Substitutions in an antibody Fv against a nitrite reductase small subunit

The target, the small subunit of Marinomonas nitrite reductase (NAD(P)H), or possibly one domain of it: MTTRWTVLCEQADLIEGAGIAAMLDGQQLALFYVPESEQKVFAISNWDPIGKANVLSRGLLANLKDQWSVASPLYKQHYELLSGQCLEEEGVQIPTWSVKLETGKVLVACE

The starting Fv: VH: EVKLVESGGGLVKPGGSLKLSCAASGFTFSEYAMSWIRQTPEKRLEWVATITYISGSAYYPDSVKGRFTISKDNARNTLYLQMSSLRSGDTALYYCTRGRSFPYGFDVWGQGTTVTVSS VL: DVLMTQTPLSLPVSLGDQASISCRSSQSLQVGNGISLLEWYLQKPGQSPKLLIYKASNRASGVPDRFSGSGSGTDFTLKISRVEAEDLGVYYCFQVKQPPRTFGSGTKLEIK

Co-folded model of the target and the binder:
């Protein structure tokens, strides 16, 4: 299947070392800008399935053993930004999207 | 030097119990997720248990859930596997492994300790 | 459970040959960013397994660049560009996307 890249927002909308919320086709995403990482930008679901709220964009970023994660502001469990895996609870994984920076824009892979 | 050394294996009858130990050295034990992986006589590898370092939660496949208990003693740098209701299918070489978190897998392994379940 | 199928089960080679080992999963291992949660391990004779590759294509620390992993989704390949004697043993793939975590059955790399 062919991957389509859609503009999600401007690079200038991102906050270094923090999350912002964004919408994609009715889905609430959390975007993180980590310019020191290989990927630079990450997109995960904003829904915390343990805390049962759209809060992950407000979480604290952590670099645990060269893995970037976000700690939920509600119960402090960590979601690895690349894979969406919860580091504390086996079998808990949240959706992630492929994103990239291109020509001052944040692009997300759809489909 | 990072090192894991298993002990406590042996011969046990079906329905019996054993407790395996894994002594860790050369790293900050409390900061690592730890797992048990077993290798059957047919050389197949099977994940048996993981205990996380952040929350201390324990996870098992259905084949051992309710029969095996993984635990960590950070003060003694020791990982344990309490096994009960043992079956012939539990016969294996049991490895202690160090992992960091999903998806990084197991970057340090011990030499293993053999458990034989036989009538 | 995710079934991990490796082929071939045995791969005889001469030293210096290129070797190619296949692993197929019964479910996609892909997550965002084009990453697949698939690992490769080598167990040399008489030794414990050692991690070679994680996230399908990333070499673990200390692993020579003659080892390369490729593939995504359900189909994965480990290649060894020039087999050396120290590369002999059994290679296992391992998926870490869906609990329970599961290994492939192994591929034995051995001298012709």

The site lay mostly in the target's loops, from L81 to S98, along with K65 and the strand residues Q67 and E80. It offered exposed leucines (L82, L87), glutamines and an acidic run (E88, E89, E90). In the starting model, CDR-L1 lay near L82 and S83, CDR-H2 along L87 to E90, and CDR-L3 beside E90 and G91.

Binder residues carry a VH or VL label, and unlabelled residues belong to the target. Numbering is sequential along each chain, so it may differ from standard antibody schemes. All structures and binding outcomes here were computed, not measured. Each design was built on and compared with the reference, meaning the best design up to that point.

Design 1. VL L37I changed a CDR-L1 leucine that rested against S83 and Q85. The result was a predicted loss, and the complex could not be modelled with confidence. Isoleucine is the same size as leucine but branches closer to the backbone, so shape may have mattered here.

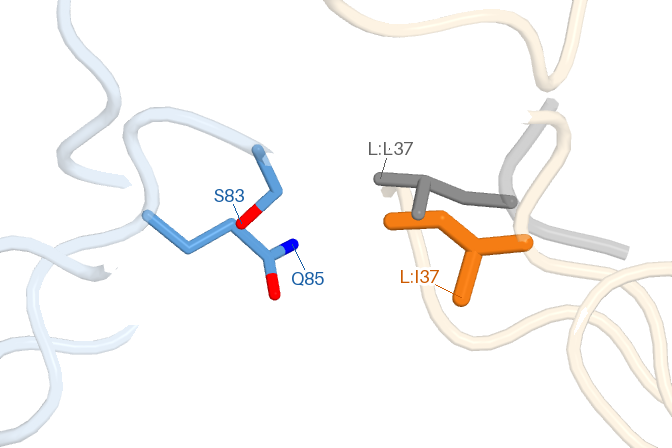
VL L37I beside target S83 and Q85, with the old side chain in gray, the new one in orange and the target's residues in blue. The close-ups each come from a single predicted structure, whose polar contacts are dashed; the description keeps to bonds found in a majority of the models.

Design 2. VL K55A, in CDR-L2, removed a lysine that only grazed Q67, E80 and L82. Predicted binding fell, and no reliable pose emerged. Such light contacts explain little, but a long, positive side chain near the acidic E80 may have been useful even without a close pairing.

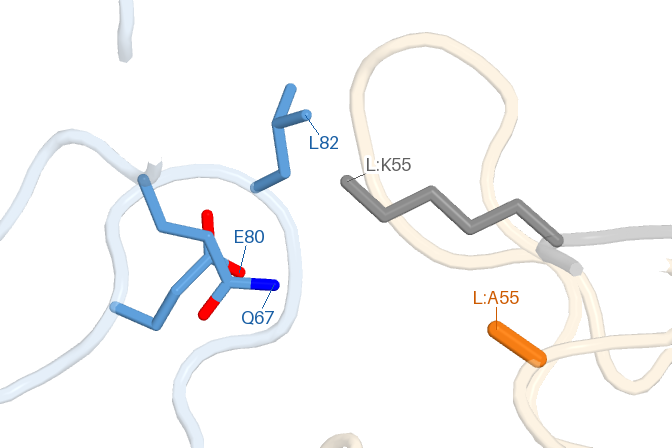
VL K55A with target Q67, E80 and L82.

Design 3. VH Y59H replaced a CDR-H2 tyrosine that hydrogen bonded to the backbone of E88 and E90 and lay against E89 and E90. This gave a predicted loss, with the Fv's placement left uncertain. Histidine is shorter and probably could not reach the backbone as the tyrosine hydroxyl had.

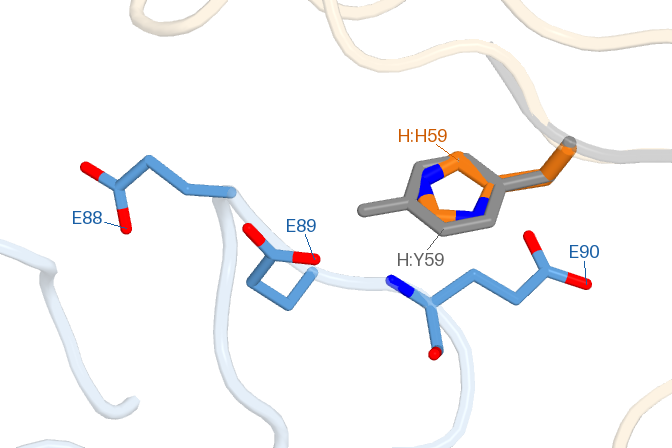
VH Y59H, overlaid on the earlier design's pose, with target E88, E89 and E90.

Design 4. VL R101Y exchanged the CDR-L3 arginine that formed a salt bridge with E90. A predicted loss followed, without a trustworthy model of the complex. Tyrosine can donate a hydrogen bond but carries no positive charge, so losing the charge pair was the likely cause.

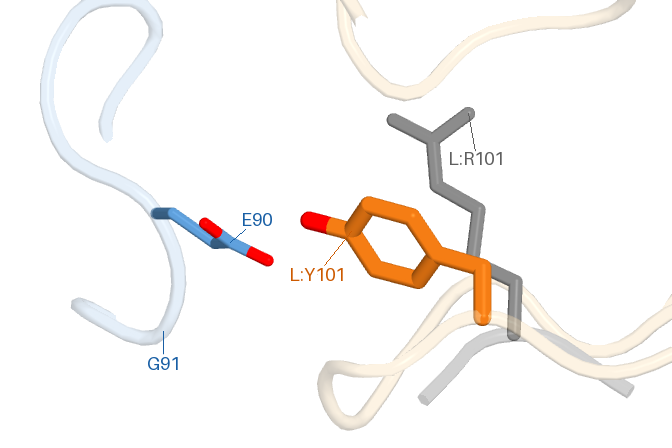
VL R101Y near target E90 and G91.

Design 5. VL N33V altered a CDR-L1 asparagine that touched L82 and hydrogen bonded through its own backbone to S98. The design registered a predicted loss and had no dependable pose. Valine might seem a good neighbour for leucine, but it lacks the polar amide and tolerates fewer backbone conformations. Either could have unsettled this loop.

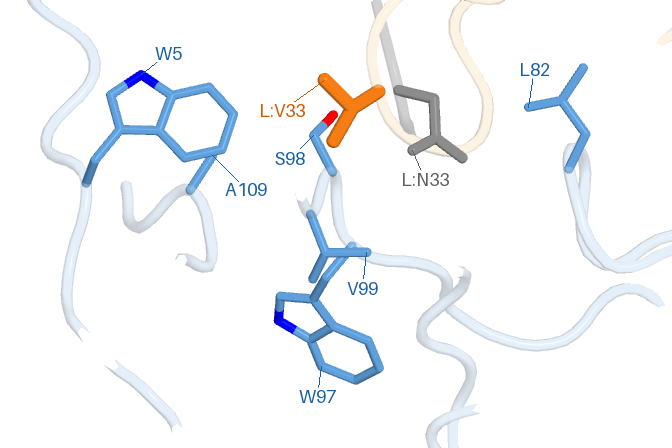
VL N33V, superimposed on the earlier design's pose, with target residues including L82, W97 and S98.

Design 6. VH R100Y replaced a CDR-H3 arginine that just brushed L64 and K65. It brought a predicted gain and became the reference. The tyrosine packed against both residues. Plausibly, it removed a positive charge from beside K65 while offering a flat ring to the leucine and the lysine's hydrocarbon stem.

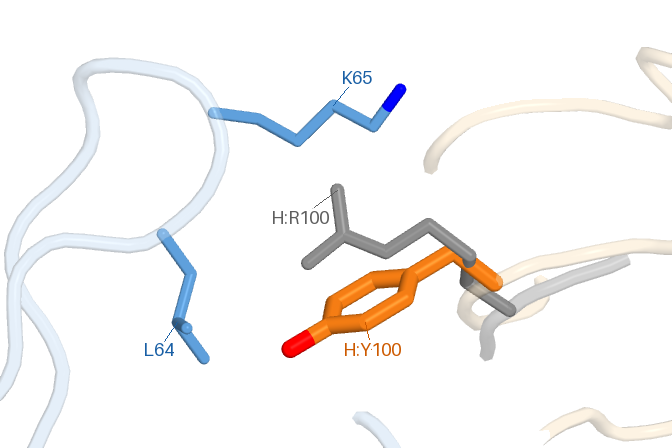
VH R100Y with target L64 and K65, the old binder overlaid on the new pose.

Design 7. VL N33L changed an asparagine that, in the new reference, packed against L82 and hydrogen bonded to its backbone. The predicted loss was large, and the binding mode could not be established. Leucine is roughly asparagine's shape but has no side-chain hydrogen bonding. Together with the valine result, this suggested that hydrophobic contact with L82 could not stand in for the amide.

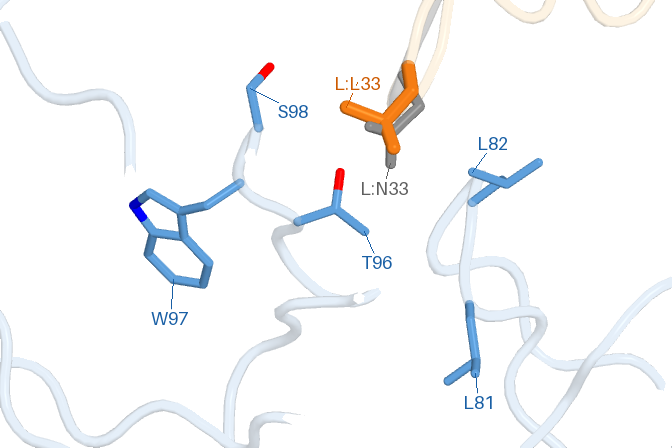
VL N33L among target L81, L82, T96, W97 and S98.

Design 8. VL K55R acted on the CDR-L2 lysine, which by now formed a salt bridge with E80. The outcome was a predicted gain, and the arginine was carried forward with VH Y100. It kept the salt bridge and added a hydrogen bond to Q85, as its broad guanidinium group allows. That likely helped, and it fitted the loss with alanine, although the whole pose also shifted. VH I54 gained contact with L87, VH F102 met Q67, and VH Y59 bonded to the E88 backbone. VH S101 left L87, and VH Y100 left L64 and K65, so the packing seen in design 6 did not last.

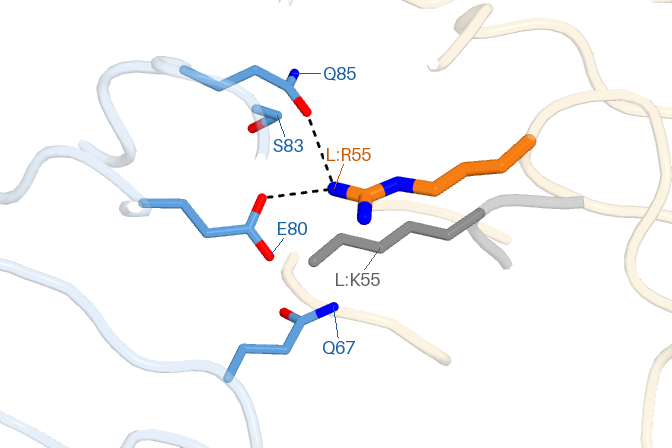
VL K55R with target Q67, E80, S83 and Q85.

Design 9. VL P99L replaced a CDR-L3 proline nestled against E90 and G91. Predicted binding dropped sharply. The leucine still touched E90 but not G91. The backbone hydrogen bond between VL G32 and S83 disappeared, as did the one from the VL K97 backbone to Q93. Proline's rigid ring had probably held CDR-L3 in a shape that also seated the neighbouring CDR-L1.

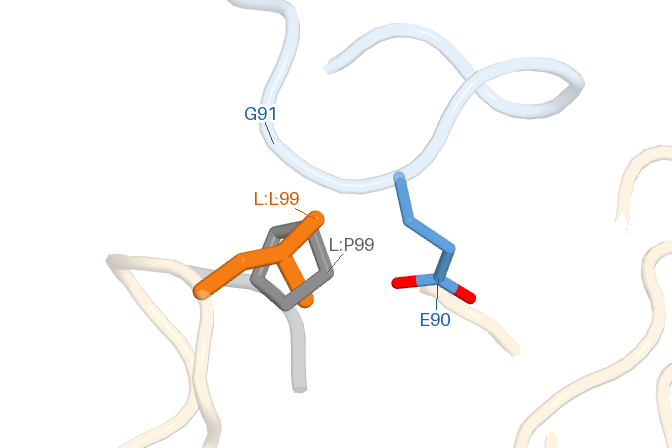
VL P99L beside target E90 and G91.

Design 10. VH T52N changed a CDR-H2 threonine that made only marginal contact with L87. A predicted gain made this the reference, now carrying VH N52, VH Y100 and VL R55. The asparagine hydrogen bonded to the L87 backbone and packed against E88. Its amide reaches farther than threonine's hydroxyl, which apparently let it engage the exposed main chain.

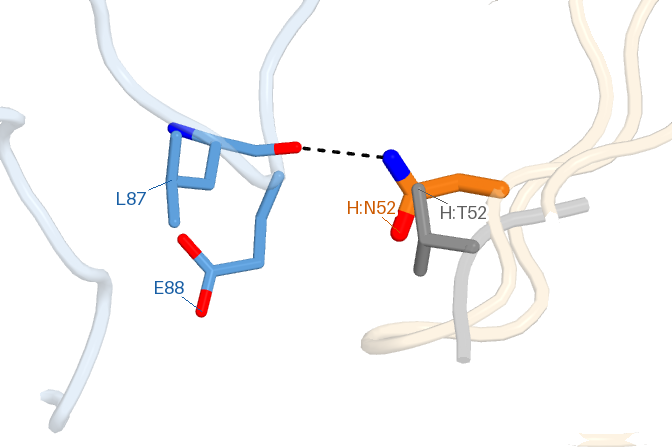
VH T52N with target L87 and E88.

Design 11. VL V31Y enlarged a CDR-L1 valine that leaned on Q93. It produced a large predicted loss. The tyrosine itself was well connected: it lay along Q93, I94 and P95, bonded to the Q93 backbone, and paired main chain to main chain with T96. VH S55 and VH Y59 also gained bonds to the backbone of E88 and E90, respectively. However, VL G32 lost its bond to S83, and VL N33 lost both its packing and its bond with L82. The ring seemed to have drawn the loop away from contacts that mattered more.

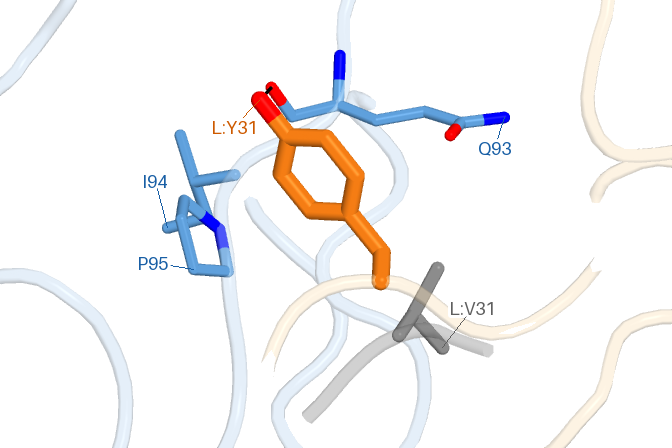
VL V31Y with target Q93, I94 and P95, the old binder placed on the new pose.

Design 12. VH F102Y added a hydroxyl to a CDR-H3 phenylalanine that sat against E80, Q85 and L87. Predicted binding was essentially unchanged, so the reference kept phenylalanine. The tyrosine retained L87 and bonded through its backbone to Q67, but no longer packed against E80 or Q85. These changes may have roughly cancelled.

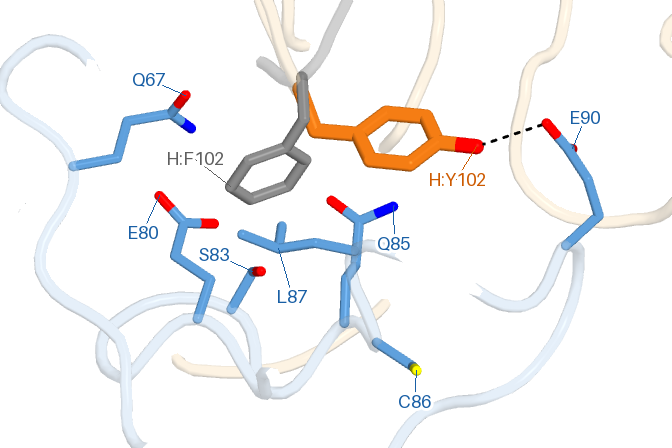
VH F102Y with target residues including Q67, E80, Q85 and L87.

Design 13. VL G32S put a small side chain on the CDR-L1 glycine whose backbone hydrogen bonded to that of S83. The predicted loss was large. The serine instead touched P95 and T96 and bonded to the T96 backbone, while VL N33 stopped packing against L82. The close approach to S83 probably needed glycine's lack of a side chain, or its backbone freedom.

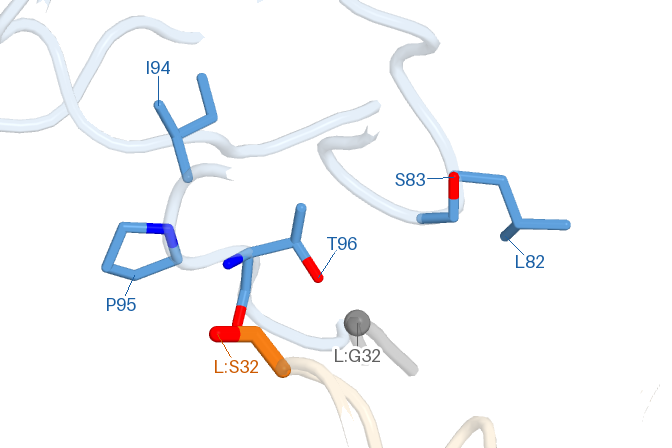
VL G32S among target L82, S83, I94, P95 and T96.

Design 14. VL G32W placed a bulky indole at the same glycine, the backbone partner of S83. This too ended in a large predicted loss. The tryptophan lay over I94, P95 and T96, the S83 bond was gone, and VL N33 lost its L82 packing and its backbone bond to T96. Since both serine and tryptophan fared badly, the trouble was likely having a side chain at all.

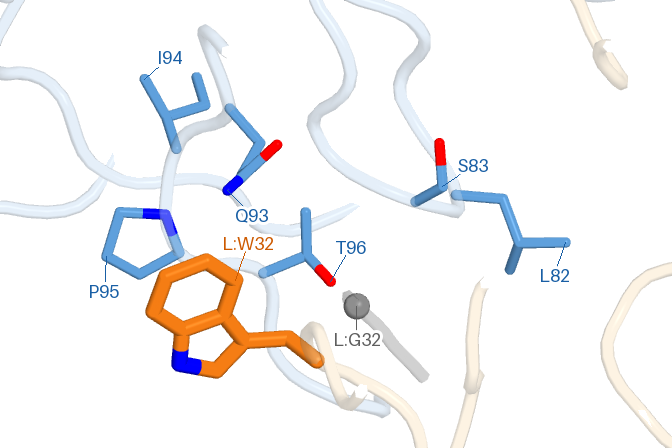
VL G32W with target residues including S83, I94, P95 and T96.

Design 15. VL I35Y replaced a CDR-L1 isoleucine packed against L82 and S83. The calculation returned a large predicted loss. The tyrosine kept L82 and reached out to hydrogen bond with Q39, and VH S55 and VH Y59 gained contacts along E88 to E90. But VL V31 left Q93, VL G32 lost its bond to S83, and VL N33 lost its bond to the L82 backbone. As in design 11, accommodating a ring appeared to displace the rest of the loop.

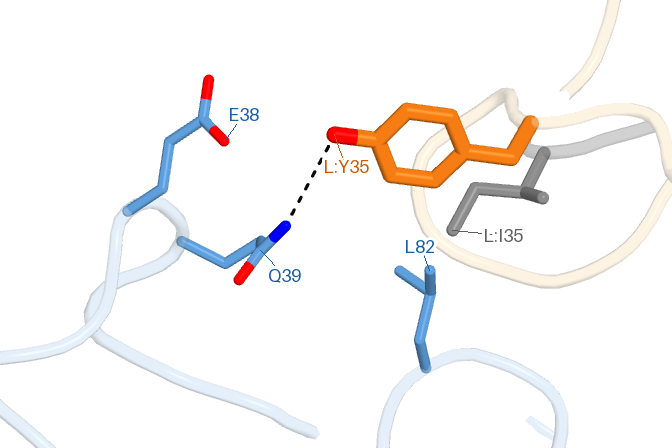
VL I35Y with target E38, Q39 and L82, the old binder superimposed on the new pose.

Design 16. VL N33E introduced a charge at the CDR-L1 asparagine. In the reference, that residue packed against L82, bonded through its side chain to T96, S98 and the L82 backbone, and bonded through its own backbone to T96. A large predicted loss resulted. The glutamate kept the backbone bond to T96 and touched W97 and S98, but the side-chain hydrogen bonds and L82 contact vanished. VL R55 also lost Q85, although VH S55 gained a bond to the E88 backbone. Like valine and leucine, glutamate normally cannot donate a side-chain hydrogen bond, which may explain why all three lost ground.

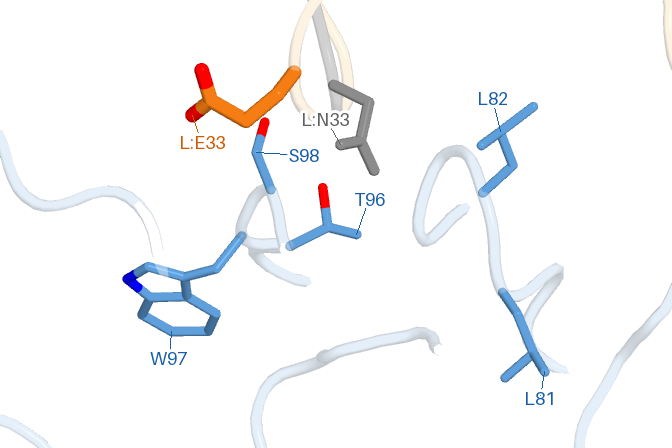
VL N33E among target L81, L82, T96, W97 and S98.

The best design overall was design 10, with VH T52N, VH R100Y and VL K55R: VH: EVKLVESGGGLVKPGGSLKLSCAASGFTFSEYAMSWIRQTPEKRLEWVATINYISGSAYYPDSVKGRFTISKDNARNTLYLQMSSLRSGDTALYYCTRGYSFPYGFDVWGQGTTVTVSS VL: DVLMTQTPLSLPVSLGDQASISCRSSQSLQVGNGISLLEWYLQKPGQSPKLLIYRASNRASGVPDRFSGSGSGTDFTLKISRVEAEDLGVYYCFQVKQPPRTFGSGTKLEIK

It showed a large predicted gain over the start and a confidently modelled interface. In that model VH Y100 packed against E90, so its benefit could not be pinned on L64 and K65 alone.

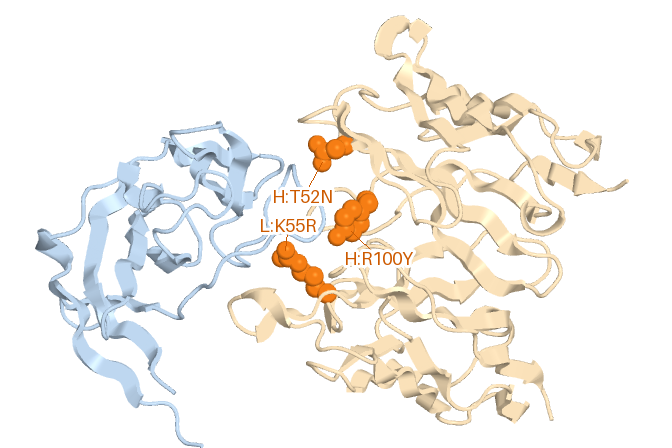
The whole final complex, with the target in pale blue, the binder in pale orange and the side chains that differ from the start as orange spheres.

For this target, the predictions favored a compact CDR-L1 fitted between L82 and S83 on one side and Q93 to S98 on the other. That meant glycine at VL 32 for the backbone bond to S83, asparagine at VL 33 for its hydrogen bonds, and the original aliphatic residues at VL 31, 35 and 37. They favored positive charges facing the glutamates, with arginine at VL 55 for E80 and Q85 and at VL 101 for E90, and proline at VL 99 against E90 and G91. The exposed backbone at L87 and E88 was best served by hydrogen bond donors with enough reach, asparagine at VH 52 and tyrosine at VH 59. In CDR-H3, tyrosine was preferred to arginine at VH 100, while VH 102 accepted phenylalanine or tyrosine against L87.

The predictions argued against removing those positive charges, shortening VH Y59, replacing VL P99 with leucine, or giving up the VL N33 amide. Above all, they disfavored added bulk in CDR-L1, where new contacts repeatedly came at the expense of the fit against L82 and S83.